Q: The target is a bacterial Death-on-curing family protein: MTLAPVFLTLEQVLEAHREQLSLFGGSDGVRDQGLLDAALAMPRAGFGGQFAHEDIPAMAAAYLFHIVKNHPFFDGNKRVGADVALIFLALNGLKSLLTNEELVSLTLGVAEGRTSKKDATETLRRKTRRLRRGRKRP

The starting binder is a nanobody, numbered sequentially: QVQLVESGGGLVQAGGSLRLSCAASGFPVSSYRMAWFRRAPGKEREFVAAIFSRRSLTFYTDSVKGRFTISRDHAKNTVSLQMNSLRPEDTAVYYCATLTLLYGEDYWGQGTRVTVSA

The predicted pose of the binder on its target:
């Protein structure tokens, strides 16, 4: 059995959202709490003791997809959706190989309906590696 | 040059406590997302705890939640892991690292060994 995934709590997502606004501007606040709760439930969704999302990259894609599509915040939905997905990968021992430009393109594609959750999942699977031990000094 | 140096490991009996420290040089810990990972003999490295830069938002793996506390000291430029109620399964080499989330270099320390005897 694999280790249970480390998921983000509502408070952690709210803090990530607040950080994005402090860096990039926009109106603070949750527009729709129900849609936020629904989006945060999706990565851990499952039945019969099995997760519906089969691996860590799929769960990360669910964070990105559902936060962006549910639009639960007044502003910063794309940025926080992307950031939360990346945080989730890192907490679970993975690192994204996406450049900032590729992440923006992926996130915009989701927001505009050009990128399905399946497509986002495949992108993250392709562009993710295990975190590596730090380099020793010469 | 960026460097992370862990200290504070050692041998301790089950139920005891240890405090690990990670001294950072070449960057302020307040500006980075920092984490502790551990590797037990024969196992994959696993996440233990993380602290995010500005508001001290913290994350813990379930097995250590309520027993371990991550913190940082801006004046000393260190990140610490207070480990209470230690169990034999906490035996591992503990590593301090940055979390840069995207393509780019993360820095890791050399590790400090923690052994918890029954």
């Amino acid at each position: 059995m694999t280790l249970a995934p480390v998921f983000l709590t509502l408070e952690q997502v709210l803090e990530a959202h607040r950080e994005q606004l402090s860096l990039f501007g926009g109106s603070d606040g949750v527009r729709d709490q129900g849609l936020l709760d629904a989006a945060l439930a999706m990565p851990r969704a499952g039945f019969g003791g099995q997760f519906a999302h089969e691996d860590i990259p799929a769960m990360a894609a669910a964070y990105l997809f559902h936060i962006v599509k549910n639009h639960p915040f007044f502003d910063g939905n794309k940025r926080v959706g992307a950031d939360v997905a990346l945080i989730f990968l890192a907490l679970n021992g993975l690192k994204s190989l996406l450049t900032n430009e590729e992440l923006v393109s992926l996130t915009l594609g989701v927001a505009e309906g050009r990128t399905s959750k399946k497509d986002a999942t495949e992108t993250l699977r392709r562009k993710t590696r295990r975190l590596r031990r730090g380099r020793k000094r010469p | 040059q960026v460097q992370l140096v862990e200290s504070g490991g050692g041998l301790v009996q089950a139920g005891g406590s240890l405090r690990l420290s990670c001294a950072a040089s070449g960057f302020p810990v307040s500006s980075y997302r920092m984490a502790w990972f551990r590797r037990a003999p024969g196992k994959e490295r696993e996440f233990v705890a993380a602290i995010f830069s500005r508001r001290s938002l913290t994350f813990y793996t379930d097995s250590v939640k309520g027993r371990f506390t991550i913190s940082r000291d801006h004046a000393k430029n260190t990140v610490s892991l207070q480990m209470n109620s230690l169990r034999p399964e906490d035996t591992a080499v503990y590593y301090c690292a940055t979390l840069t989330l995207l393509y780019g270099e993360d820095y890791w320390g050399q590790g400090t060994r923690v052994t918890v005897s029954a």

A: All structures and binding outcomes here are computed predictions, not measurements.

Q: Binder Arg54, in CDR2, hydrogen-bonds to target Ser22. Judge the R54P variant: does binding drop?

A: No, predicted binding climbs, and this becomes the baseline. Pro54 rests against target Glu19, while binder Leu102 gains contact with target Asn100 and binder Tyr103 a backbone hydrogen bond with target Leu98. Proline may steady the loop in a useful shape.

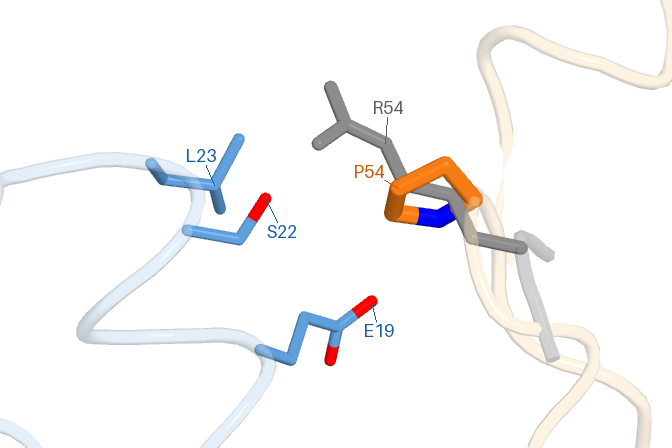
R54P is shown near target Glu19 and Ser22, with the old side chain gray, the new one orange and target residues blue. Each close-up shows one of several predicted models, with close polar atoms joined by dashes; the discussion ignores those that don't recur across predictions.

Q: In CDR3, binder Leu102 touches target Leu86, Leu98, Asn100 and Leu103, and its backbone bonds to Lys95. Binder Tyr103 touches target Leu97 and pairs backbones with Ser96 and Leu98. Does L102G+Y103P improve binding?

A: Yes, modelled binding goes up, and both replacements stay. Gly102 and Pro103 still engage target Lys95 and Leu97, respectively. Binder Thr100 gains a backbone bond to target Lys95, though binder Arg33 loses its salt bridge to target Glu19. A better loop shape may outweigh the lost contacts.

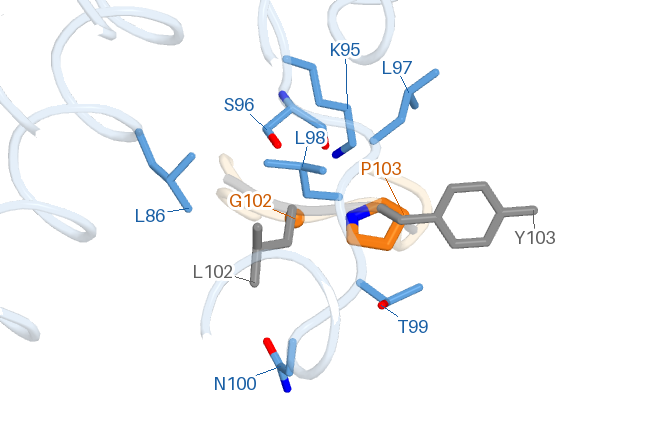
L102G+Y103P is shown with target Leu86 and Lys95 through Asn100.

Q: Binder Pro28, in CDR1, has no stable contact; Leu57, in CDR2, lies against target Gln12 and Glu15. If the baseline acquires P28T+L57I, which way does binding move?

A: Downward, the prediction says, so the baseline stands. Thr28 also lacks a stable contact, and Ile57 loses target Gln12, although binder Arg33 regains target Glu19. Either reduced packing or a looser CDR1 could be responsible.

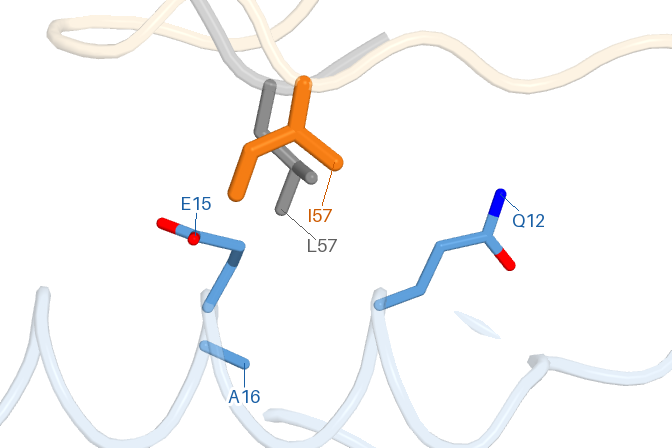
L57I is shown with target Gln12, Glu15 and Ala16.

Q: Binder Ser31, in CDR1, has no lasting contact, Leu57 touches target Gln12 and Glu15, and binder Thr58 bonds to Gln12 through its backbone. True or false: S31D+L57I+T58L favors binding.

A: True, as predicted, and all three carry forward. Ile57 and Leu58 keep those contacts, and Asp31 finds no steady partner. The contacts do not explain the gain.

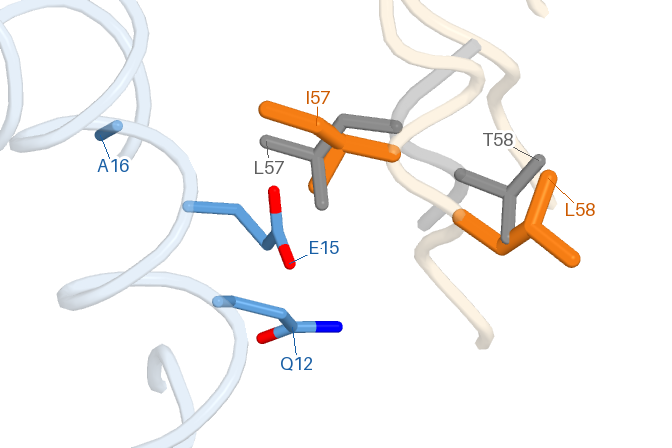
L57I+T58L is shown with target Gln12, Glu15 and Ala16.

Q: Binder Ser53, in CDR2, grazes target Glu19, and the backbone of binder Thr100 bonds to target Lys95. Judge S53G+T100H: does binding drop?

A: Yes, predicted binding drops sharply, and the pair is discarded. Both contacts survive, but binder framework Tyr95 loses target Arg133. Bulky histidine may fit poorly, though its effect is not isolated.

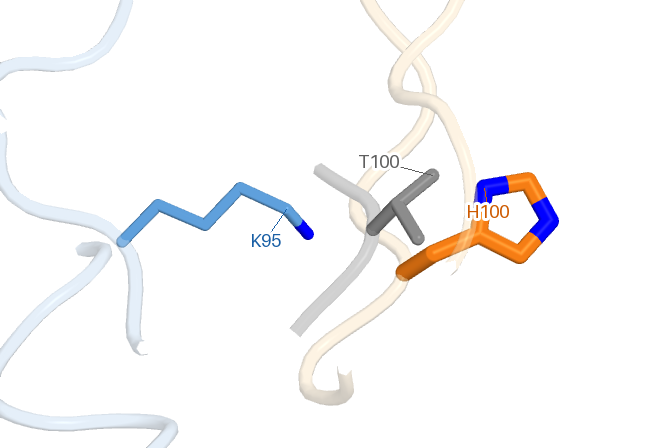
T100H is shown with target Lys95.

Q: Binder Phe52, in CDR2, sits against target Ile87, and binder Thr100 bonds to target Lys95. Does F52I+T100H bind better?

A: No, it is predicted to bind far worse, so the baseline stays. No reliable binding arrangement emerges, leaving no new contacts to interpret.

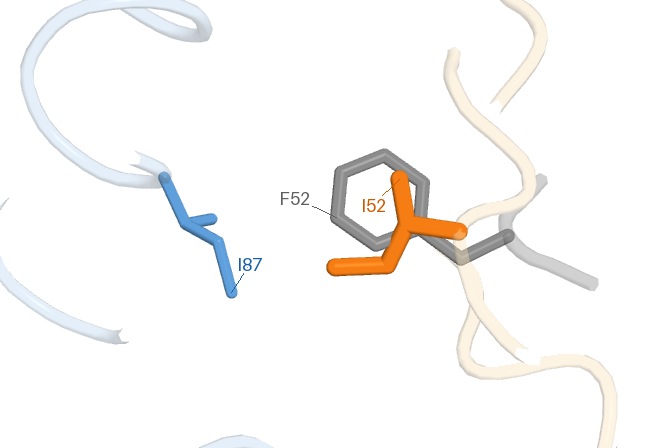
F52I is shown with target Ile87.

Q: Suppose the baseline takes F52I alone, replacing that ring against target Ile87. Where does binding go?

A: Steeply downward in the prediction, so Phe52 stays. Ile52 still touches Ile87, binder Arg33 bridges to target Glu19, and binder Pro103 reaches target Thr99. These contacts do not explain the loss; the flat ring may simply fit this baseline better.

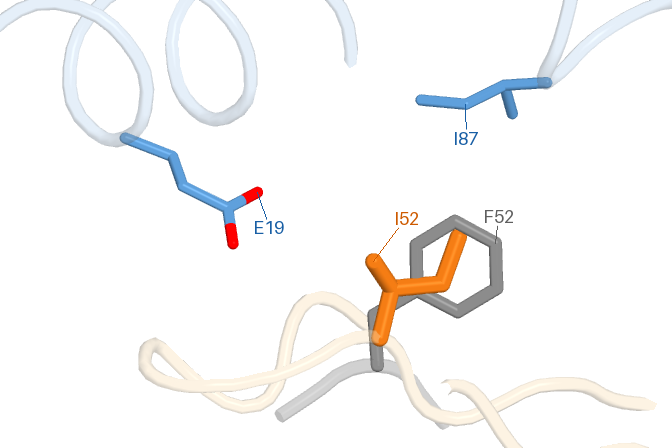
F52I is shown with target Glu19 and Ile87.

Q: Binder Phe59, in CDR2, nestles among target Leu8, Gln12, Ile87 and Leu91. Binder Glu105, in CDR3, forms a salt bridge with target Arg132. True or false: F59L+E105A favors binding.

A: False; it strongly disfavors predicted binding and is dropped. Leu59 retains only Gln12, and Ala105 merely brushes target Arg135. Binder Phe47, Pro54 and Arg55 lose interactions with target Val6, Glu19 and Glu15, respectively, despite gains at binder Arg33 and Pro103. Leucine probably underfills the hydrophobic patch, and the missing salt bridge may add to the cost.

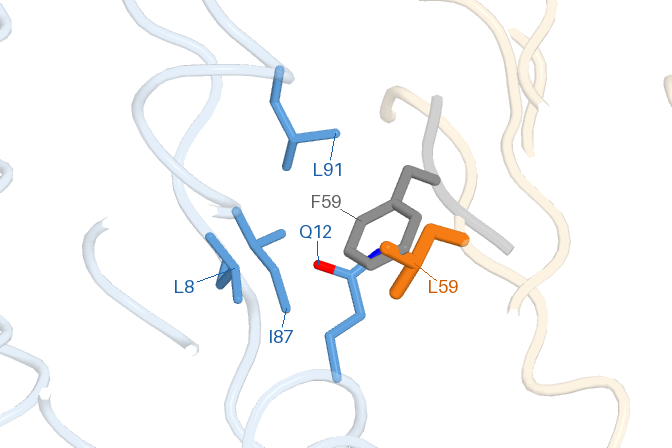
F59L is shown with target Leu8, Gln12, Ile87 and Leu91.

Q: Binder Phe52 leans on target Ile87, and binder Ser53 skims target Glu19. Judge F52I+S53G: does binding fall?

A: Yes, computed binding falls a long way, and neither is kept. Ile52 hardly reaches Ile87, and Gly53 has no stable contact. Binder Arg33 now meets Ile87, while binder Pro103 loses target Leu97, suggesting that the fit shifts beyond CDR2.

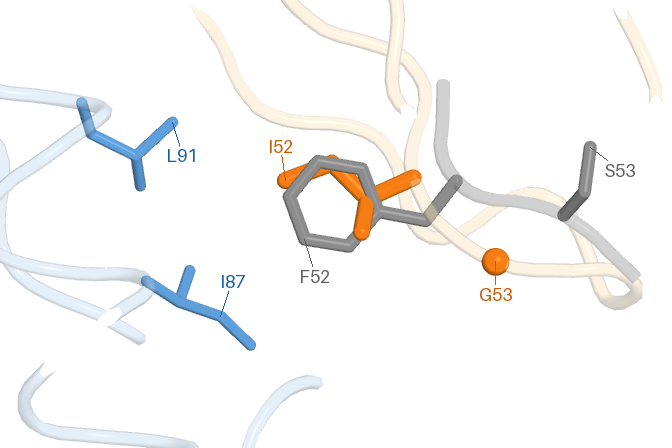
F52I+S53G is shown with target Ile87 and Leu91.

Q: Binder Asp106, in CDR3, forms a salt bridge with target Lys95. Does D106R help?

A: No, expected binding is much worse, so Asp106 stays. The complex has no dependable geometry. The likely cause is that a positive charge now faces the lysine, turning attraction into repulsion.

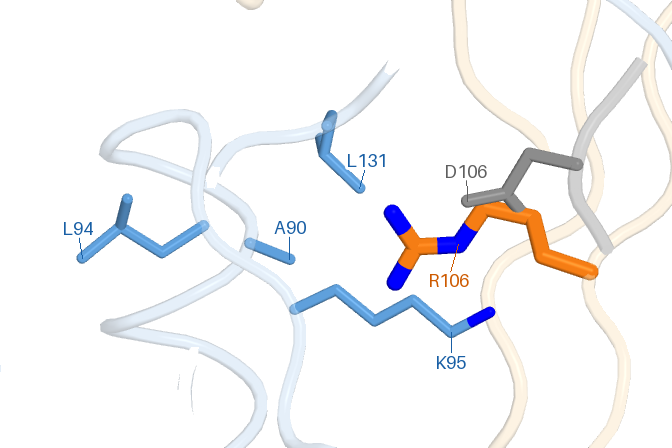
D106R is shown with target Ala90, Leu94, Lys95 and Leu131.

Q: Binder Arg33, in CDR1, only grazes target Asp83, as binder Ser53 does target Glu19. With R33N+S53G, which way would binding move?

A: Upward, by prediction, giving a new baseline. Asn33 has no steady contact, Gly53 still brushes Glu19, and binder Leu99 gains packing against target Leu131. Removing a long, underused arginine may let CDR3 settle, but neither replacement is tested alone.

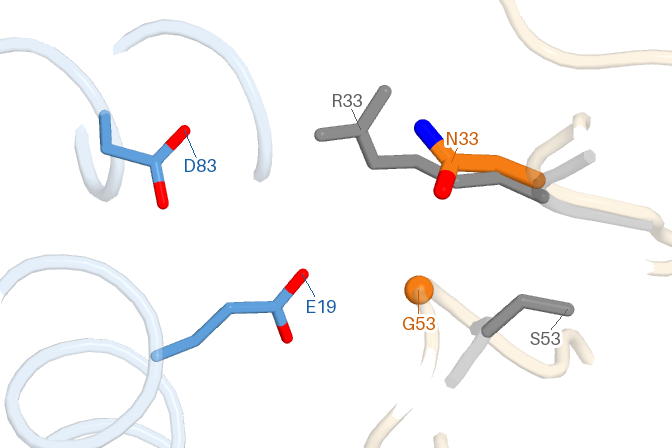
R33N+S53G is shown with target Glu19 and Asp83.

Q: Binder Gly53 brushes target Glu19, and binder Asp106 pairs with target Lys95. True or false: G53R+D106G favors binding.

A: False; modelled binding is far weaker, and the baseline holds. Arg53 and Gly106 only skim target Glu19 and Gly134, respectively. Target Lys95 loses the salt bridge and its bonds to binder Thr100, and binder Leu99 leaves target Leu131. New links from binder Arg55 to Glu19 and binder Pro103 to Lys95 apparently cannot compensate. This again suggests that Asp106 matters.

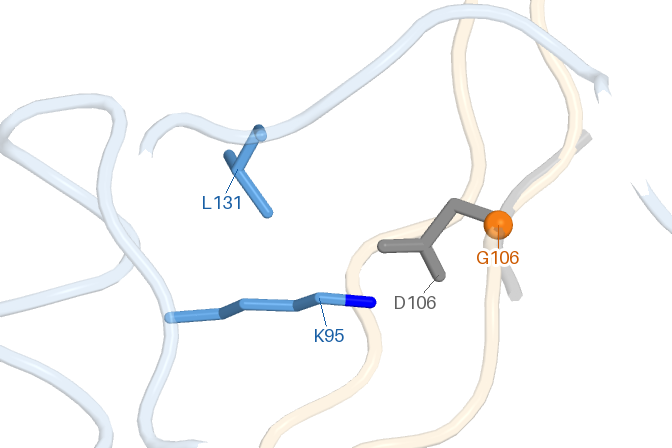
D106G is shown with target Lys95 and Leu131.

Q: Binder Phe59 contacts target Leu8, Gln12, Ile87 and Leu91, while binder Pro103 lies on target Leu97 and Leu98. Judge F59W+P103W: does binding drop?

A: Yes, predicted binding drops heavily, and both are rejected. No trustworthy arrangement appears. Tryptophan may be too large at either site.

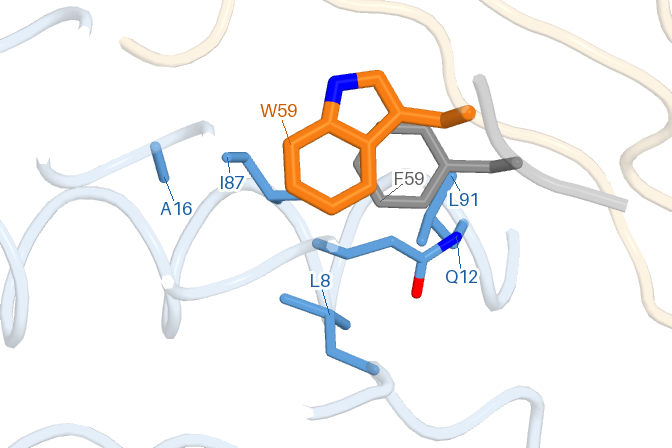
F59W is shown with target Leu8, Gln12, Ala16, Ile87 and Leu91.

Q: Binder Arg55, in CDR2, bridges to target Glu15 and touches Glu19 and the like-charged Arg18. Binder Phe59 covers the patch around target Leu8 and Leu91. Does R55E+F59V bind better?

A: No, computed binding is far worse, with no credible placement, so the baseline remains. Glutamate may be repelled by the target's acidic residues, and valine is probably too small to stand in for the ring.

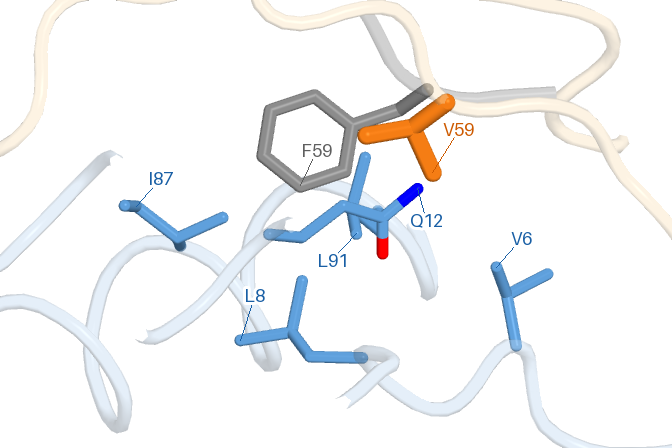
F59V is shown with target Val6, Leu8, Gln12, Ile87 and Leu91.

Q: Binder Ile57 touches target Gln12, Glu15 and Ala16; binder Leu101, in CDR3, touches target Leu86 and Ile87. If the baseline acquires I57V+L101D, where does binding head?

A: Far downward in the prediction, so neither stays. Val57 keeps only Glu15, and Asp101 only Leu86. Binder Arg55 and Leu99 lose target Arg18 and Leu131, while binder Gly102 and Trp108 gain target Ser96 and Leu131. A charge on a hydrophobic surface is probably costly, and the shorter valine may contribute.

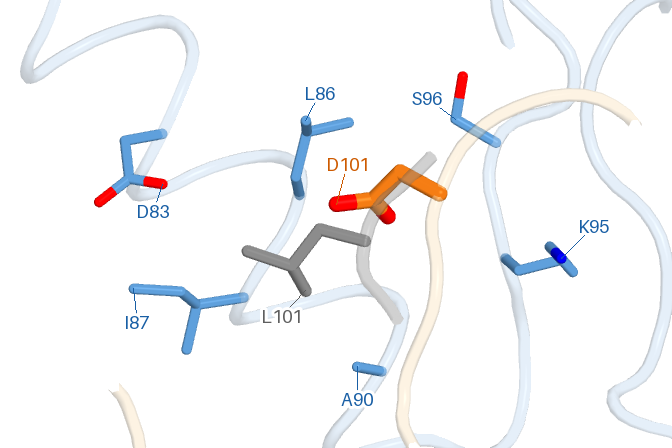
L101D is shown with target Asp83, Leu86, Ile87 and Ala90.

Q: Binder Phe52 meets target Ile87, and binder Thr100 now bonds to target Lys95 through both backbone and side chain. True or false: F52I+T100N favors binding.

A: False; predicted binding is about the same, and the baseline is kept. Ile52 retains Ile87, Asn100 keeps just the backbone bond, and binder Leu99 loses target Leu131. The earlier cost of F52I thus seems to depend on context: Asn100 or the inherited R33N+S53G may offset it.

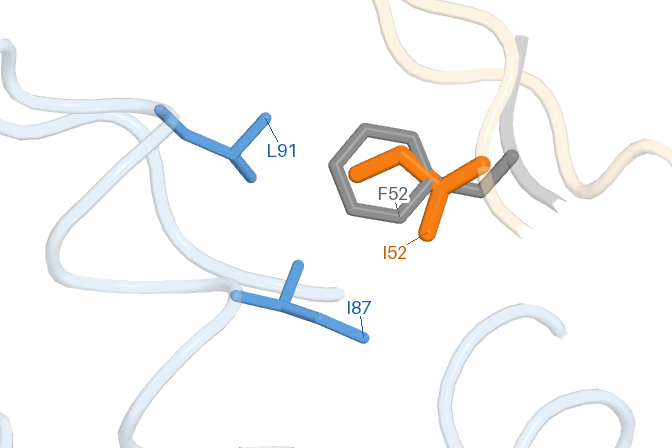
F52I is shown with target Ile87 and Leu91.

Q: In CDR2, binder Pro54 rests on target Glu19, and binder Ser56 has no stable contact. Judge P54K+S56G: does binding drop?

A: No, modelled binding holds roughly steady, and the baseline is unchanged. The backbones of binder Lys54 and Arg55 hydrogen-bond to Glu19, perhaps making up for the lost proline packing.

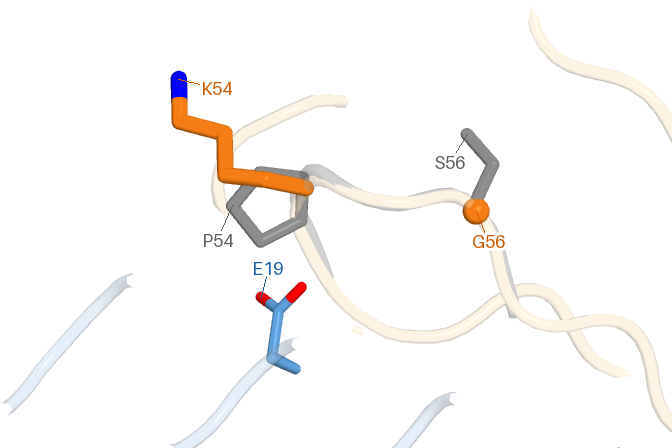
P54K+S56G is shown with target Glu19.

Q: Which design is best overall?

A: The one carrying S31D+R33N+S53G+R54P+L57I+T58L+L102G+Y103P, which has a confidently modelled interface and is predicted to bind far better than the start: QVQLVESGGGLVQAGGSLRLSCAASGFPVSDYNMAWFRRAPGKEREFVAAIFGPRSILFYTDSVKGRFTISRDHAKNTVSLQMNSLRPEDTAVYYCATLTLGPGEDYWGQGTRVTVSA

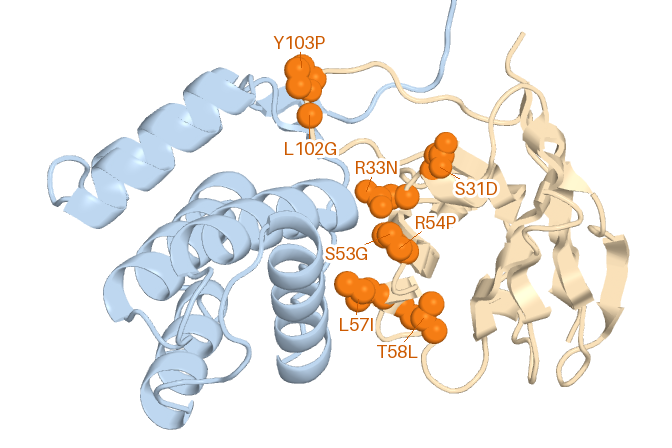
The whole final complex is shown with the target pale blue, the binder pale orange and side chains that differ from the start as orange spheres.

Q: What does this target want from a binder?

A: The predictions favor hydrophobic cover for the surface formed by target Leu8, Leu86, Ile87 and Leu91, supplied by binder Phe47, Phe52, Phe59 and Leu101. They also favor complementary charges: binder Asp106 at target Lys95, supported by CDR3 hydrogen bonds, and binder Arg55 at target Glu15. Binder Ile57 packs along the target's Gln12 to Ala16 helix, and the compact binder pair Gly102 and Pro103 suits target Lys95 through Leu98. Binder framework Phe37, Arg45 and Trp108 hold target Leu131 through Arg133, though no variant tests them.

In the binder, the predictions argue against reversing the charge at 106 and, in some settings, removing the ring at 52. With less certainty, because the replacements come in pairs, they also disfavor resizing Phe59, glycine at 106, acids at 55 or 101, and bulky rings at 100 or 103.